# Side-chain replacements in a minibinder against very short patch repair endonuclease

The target was a bacterial very short patch repair endonuclease.

Target sequence: MTDTLNKVRRSKNMAAVKSHNTKPELIIRSALYSAGYRYRLHVKKLPGKPDIVLTRYQSVIFINGCFWHGHSCHLFRWPKTRQEYWKKKIGRNIYNDRKNTELLKSNWRIGIIWECALRGKSQIPLKNILTQIDDWLISDLPATEIQGQEVTNK

Starting binder sequence: PPAAAVRSLKRILKFSDADAAQFRRAAERGGSGEGYEELLRKLKTPEDYRVIDRIYRKYFLRQ

Co-folded model of the target and the binder:
């Protein structure tokens, strides 16, 4: 391969993400942009309004809050109050997630990145998340799901 | 596998079957020259070059 193909874009500056409250989607968007990806946000009314649309790769990415989407991880706990409200609300979100996935599958490859991968004791290095995204985007796999590492309780 | 690389080239870079086969042959020979320079001339943007490099590294080069 030539020098042009060996040129590797220098990856990001994780130090630039020092805020404790930086939104997970901003972390991923910034990292992808720095890696040389170009994407669109909310360009079309796609089912579920994916957080990131990579049209060139026929791919969309959802960045899901673990509580809001009922993820089976340590970040999800049922609220102590208004239990019927929350059961209905989160149940509806899970149903909508499945419906939107079915609507998208005919035309789009679907990636999901869970909040637990990006923060807390289950987080994994951002470089590893980007590597998994990059490998998936150039693969022929129709979907990927990136979540936090297993947390061992003592 | 090389067939997955062909599918990705066609999906992402809109390569024809002929161009994807040409890339595959060049990549399997370690990028040994002739037709692959013609193929690289068909790339238009920096992202095109990055995609080619990533596909080559994923499917034809082991590190």

All structures and binding outcomes reported here were computed rather than measured.

## Contacts around target Arg56 and Ser139

The first mutant changed binder alanine 4 to valine and aspartate 48 to glutamate. The modelled interaction became stronger, making this the running best. In helix 1, Ala4 had only grazed target Asp140, whereas the larger valine rested against both Ser139 and Asp140. In helix 4, Glu48 preserved the salt bridge to target Arg56. Binder Lys58 also gained a salt bridge to Asp135, and binder Tyr59 engaged Ile138. Neither replacement could be credited alone.

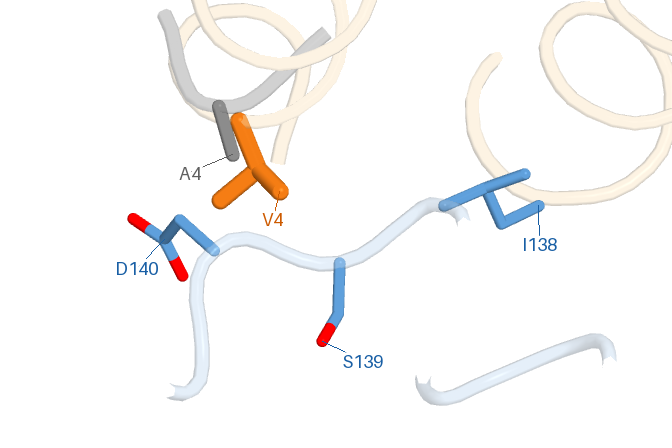
Alanine 4 to valine beside target Ile138, Ser139 and Asp140, with the old side chain gray, the new one orange and target residues blue. Only one of the repeated predictions is pictured each time, with dashes for its possible hydrogen bonds; the text counts only contacts that most of the models share.

Changing glutamate 47 to aspartate and arginine 50 to glutamate, both in helix 4, was predicted to be deleterious. Glu47 had lain against target Arg56 and Tyr57, forming a salt bridge with the former and a hydrogen bond with the latter; the shorter aspartate scarcely reached Arg56. Arg50 had bonded to the target's Ala35 backbone, contacted Tyr37 and paired with Asp134, while glutamate held none of these. Binder Arg54 took over some contacts, apparently too few to compensate.

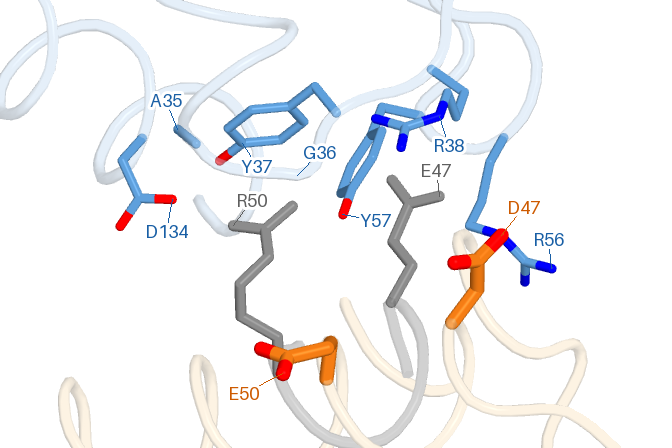
Glutamate 47 to aspartate and arginine 50 to glutamate, with target Ala35, Tyr37, Arg56, Tyr57 and Asp134.

Replacement of arginine 11 with leucine, in helix 1, was expected to reduce affinity sharply. Leucine touched target Gln58 and Arg109 but could not reproduce arginine's hydrogen bonds to the backbone of Tyr57, Leu137 and Ser139. These bonds probably outweighed any repulsion between Arg11 and the target's Arg109.

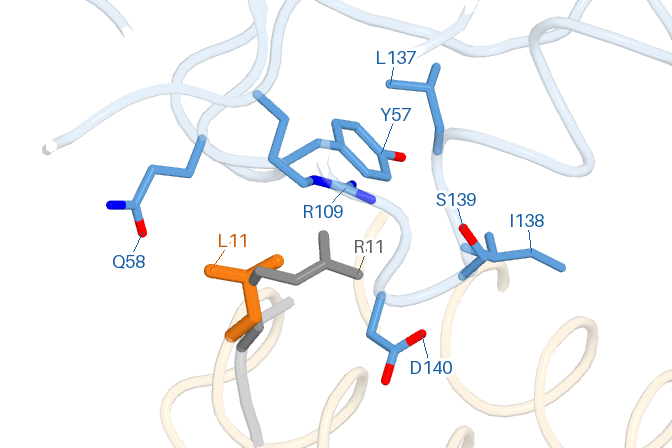
Arginine 11 to leucine among target Tyr57, Gln58, Arg109, Leu137 and Ser139.

## The surface around target Ile138

The mutant changing arginine 54 to threonine, in helix 4, underperformed in silico. Arginine had lain against target Asp134 and formed salt bridges with it and Asp135, whereas the short threonine reached only Ile138.

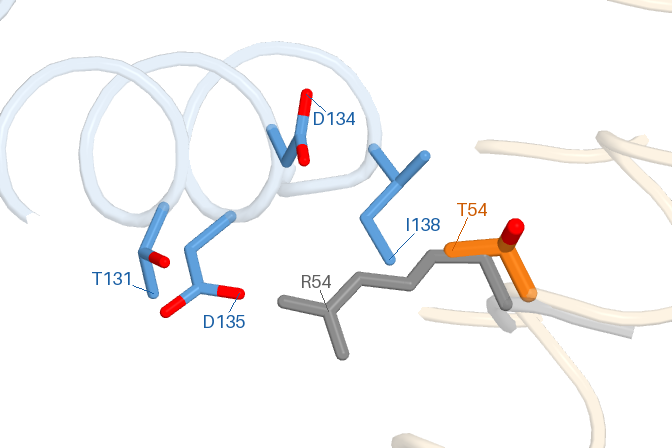
Arginine 54 to threonine near target Asp134, Asp135 and Ile138.

Changing arginine 54 to methionine was predicted to be beneficial, and this mutant became the running best. Methionine also gave up the salt bridges, but its flexible, nonpolar chain spanned target Asp134 and Ile138. Taken with the threonine result, this suggested that a long hydrophobic side chain could more than repay the loss of charge.

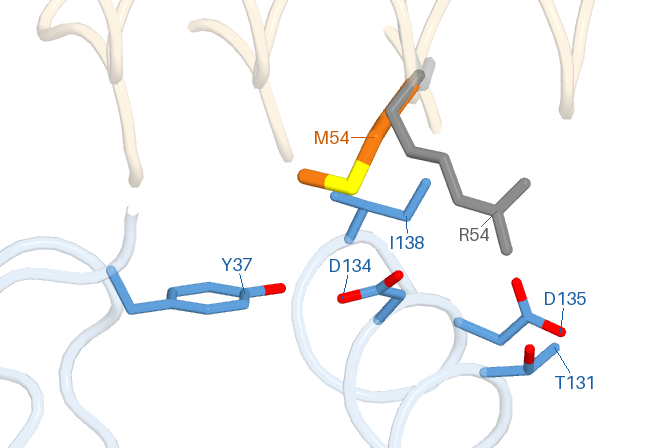
Arginine 54 to methionine near target Asp134, Asp135 and Ile138.

With proline 1 changed to serine and serine 8 to alanine, the modelled interaction strengthened, and both replacements were carried forward. Position 1 had no lasting target contact in either form. In helix 1, Ala8 still sat against target Ile138 but lacked serine's hydrogen bond to that residue's backbone. Alanine's preference for helices and nonpolar neighbours may have helped, although its effect was not isolated.

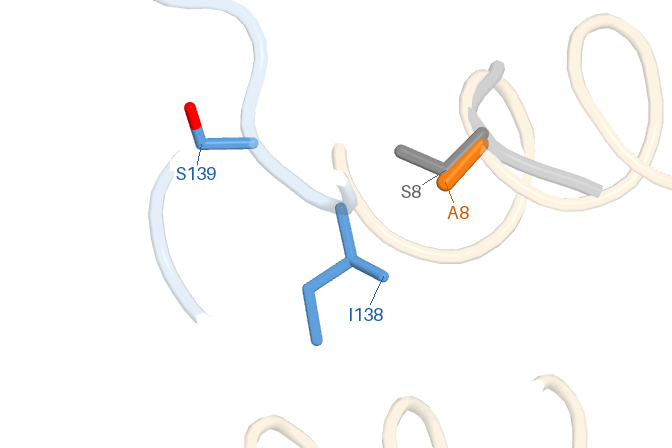
Serine 8 to alanine beside target Ile138 and Ser139.

## The Arg56 and Tyr57 patch and the binder's framework

Changing valine 4 to arginine and glutamate 47 to threonine was predicted to be very harmful. Arg4 only brushed target Asp140, despite their opposite charges, and lost valine's contact with Ser139. Thr47 still touched target Arg56, but without the salt bridge or any hold on Tyr57. Binder Glu48 also lost its salt bridge to Arg56.

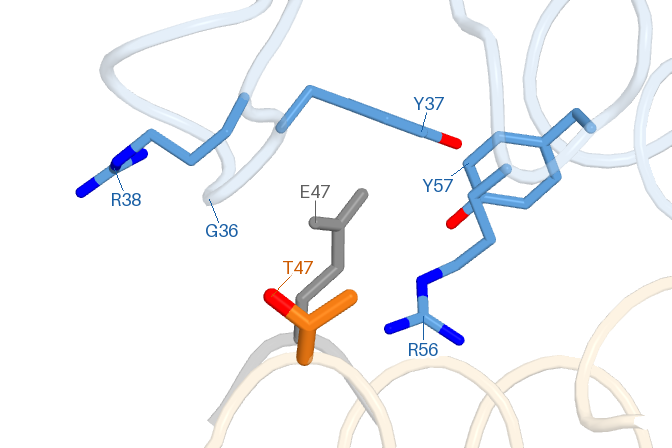
Glutamate 47 to threonine beside target Arg56 and Tyr57.

The mutant combining isoleucine 12 to threonine with glutamate 47 to aspartate underperformed badly in silico and could not be placed reliably on the target. Ile12, in helix 1, had nestled against target Arg56, Tyr57 and Ile138. A smaller, polar residue there, together with a shorter acid at 47, plausibly undermined this patch from both helices.

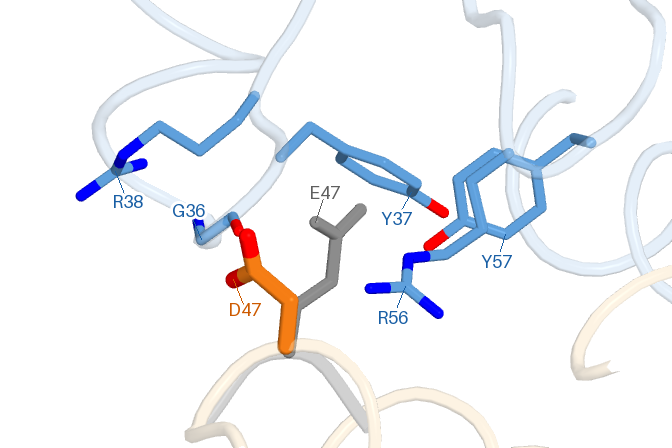
Glutamate 47 to aspartate, superimposed on the earlier design's pose, near target Arg56 and Tyr57.

Together, leucine 9 to alanine, glycine 31 to methionine and isoleucine 52 to leucine were expected to reduce affinity greatly, and the binding mode became uncertain. These positions, in helix 1, a loop and helix 4 respectively, had made no persistent target contact. The cause may instead have lain in the binder's own fold.

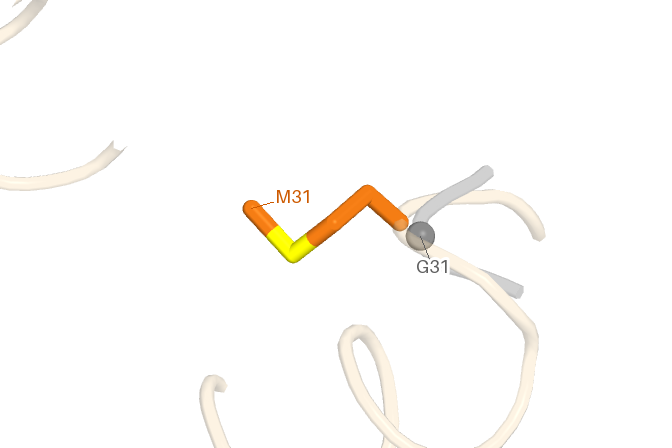
Glycine 31 to methionine, superimposed on the earlier design's pose, with no target residue near enough to draw.

When valine 4 was changed to glutamate and arginine 11 to aspartate, the modelled interaction became far weaker, with no dependable placement of the binder. Aspartate might have complemented target Arg109, but it could not donate arginine's hydrogen bonds to the Leu137 and Ser139 backbone. Glu4 would also have brought a like charge near target Asp140.

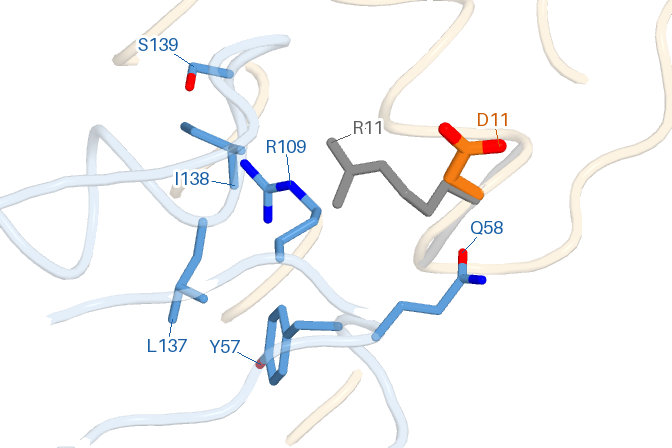
Arginine 11 to aspartate, superimposed on the earlier design's pose, with target Gln58, Arg109, Leu137 and Ser139.

## Helix 4 and the periphery of the interface

Changing aspartate 53 to glutamate was predicted to be neutral and was not retained. Neither acid engaged the target consistently from this helix 4 position.

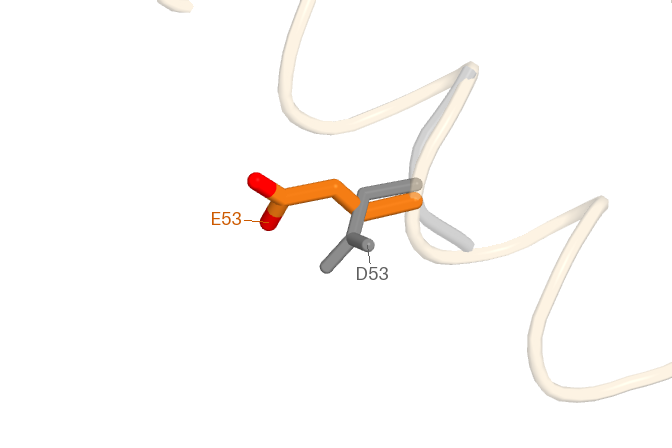
Aspartate 53 to glutamate, with no target residue near enough to draw.

Changing glutamate 48 to proline and methionine 54 to valine was predicted to be strongly deleterious, leaving the binder's position unresolved. Proline removed an acid that had paired with target Arg56 and may have distorted helix 4. Valine, short and branched like threonine, was unlikely to span target Asp134 and Ile138.

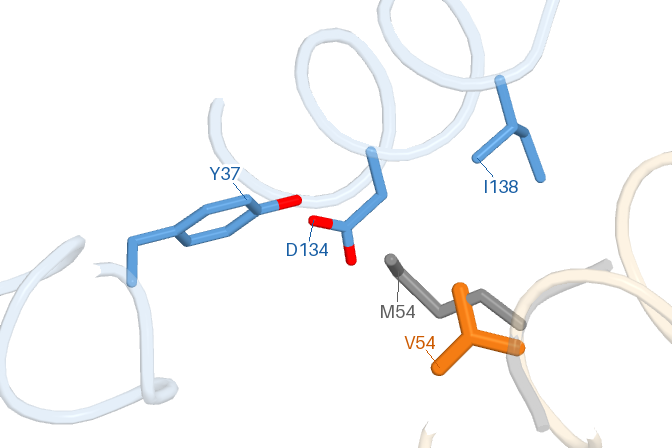
Methionine 54 to valine, superimposed on the earlier design's pose, near target Tyr37, Asp134 and Ile138.

The mutant carrying leucine 9 to alanine, alanine 18 to glutamate and arginine 62 to asparagine outperformed the running best in silico and replaced it. None of these positions, in helix 1, helix 2 and the terminal loop, held a target contact before or after. The backbone of binder Ile12 gained a hydrogen bond to target Arg56, but the contacts offered little further explanation. Since Ala9 was tolerated here, the earlier loss probably involved Met31 or Leu52.

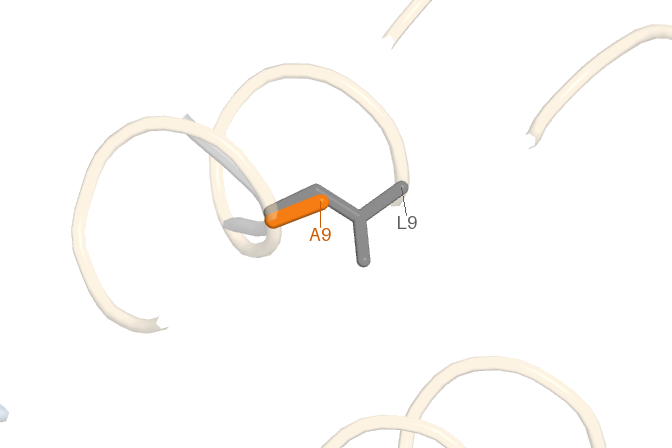
Leucine 9 to alanine, with no target residue near enough to draw.

Arginine 25 to alanine, in helix 2, combined with aspartate 53 to glutamate, left the modelled interaction essentially unchanged, and neither was kept. Both positions remained without stable target contacts.

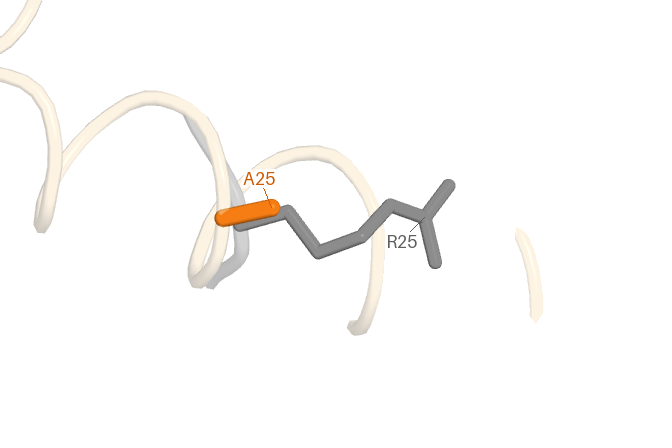
Arginine 25 to alanine, with no target residue near enough to draw.

Changing glutamate 48 to arginine was expected to reduce affinity. The salt bridge to target Arg56 gave way to neighbouring positive charges. Binder Glu47 also lost its hold on Tyr57, and Ile12 its hydrogen bond to Arg56, suggesting that repulsion unsettled the whole patch.

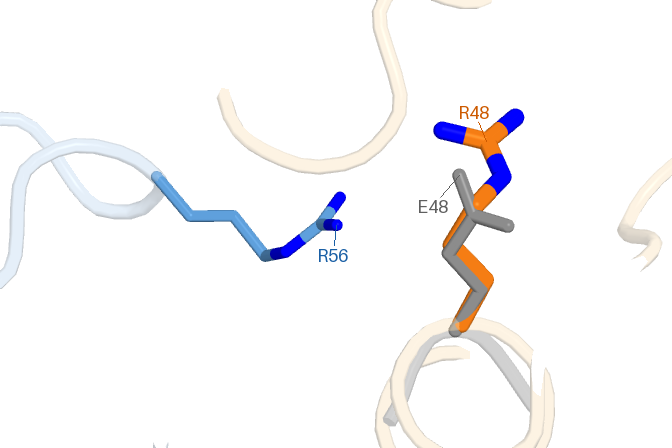
Glutamate 48 to arginine beside target Arg56.

Replacing isoleucine 55 with tyrosine, in helix 4, was predicted to be highly harmful, and no trustworthy binding arrangement emerged. Isoleucine had fitted against target Ile138, where a bulky aromatic ring may have had too little room.

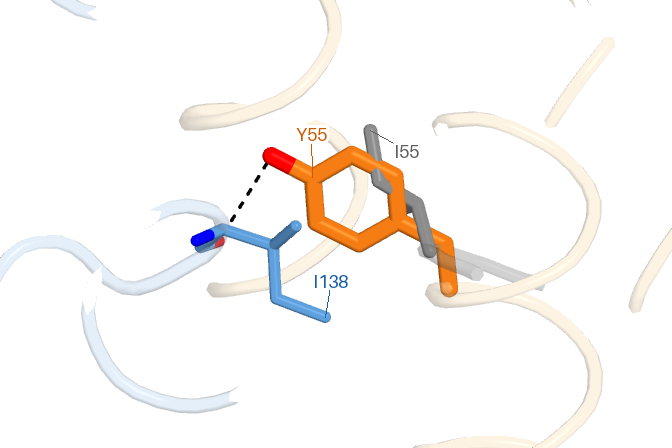
Isoleucine 55 to tyrosine, superimposed on the earlier design's pose, beside target Ile138.

## Requirements of the binding site

The best design overall carried Ser1, Val4, Ala8, Ala9, Glu18, Glu48, Met54 and Asn62. It far outperformed the starting binder in silico, and its interface was predicted with confidence.

Final binder sequence: SPAVAVRAAKRILKFSDEDAAQFRRAAERGGSGEGYEELLRKLKTPEEYRVIDMIYRKYFLNQ

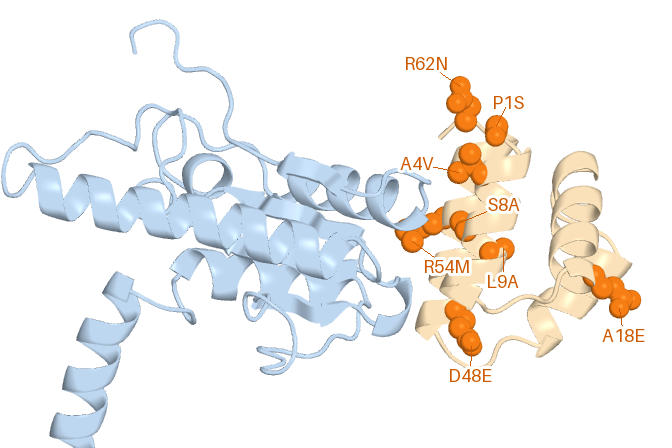
The final complex, with the target pale blue, the binder pale orange and side chains that differ from the start as orange spheres.

The predictions favored a largely nonpolar collar around target Ile138, formed by binder Ala8, Ile12, Met54, Ile55 and Tyr59, with Val4 alongside against Ser139 and Asp140. Position 54 did best with a long hydrophobic chain, and position 55 with isoleucine rather than tyrosine.

Around this collar, the models favored glutamates at binder positions 47 and 48 for target Arg56, with Glu47 also reaching Tyr57, and arginine at 11 to bond with the target backbone. Binder Arg7, Arg50 and Lys58 paired with target Asp140, Asp134 and Asp135, respectively, though none was tested alone.

The predictions argued against losing Arg11, placing positive charge at 48, putting a short side chain at 54 or adding bulk at 55. Less directly, combined replacements counted against shorter residues at 47, charge at 4, polarity at 12, proline at 48 and an acid at 50.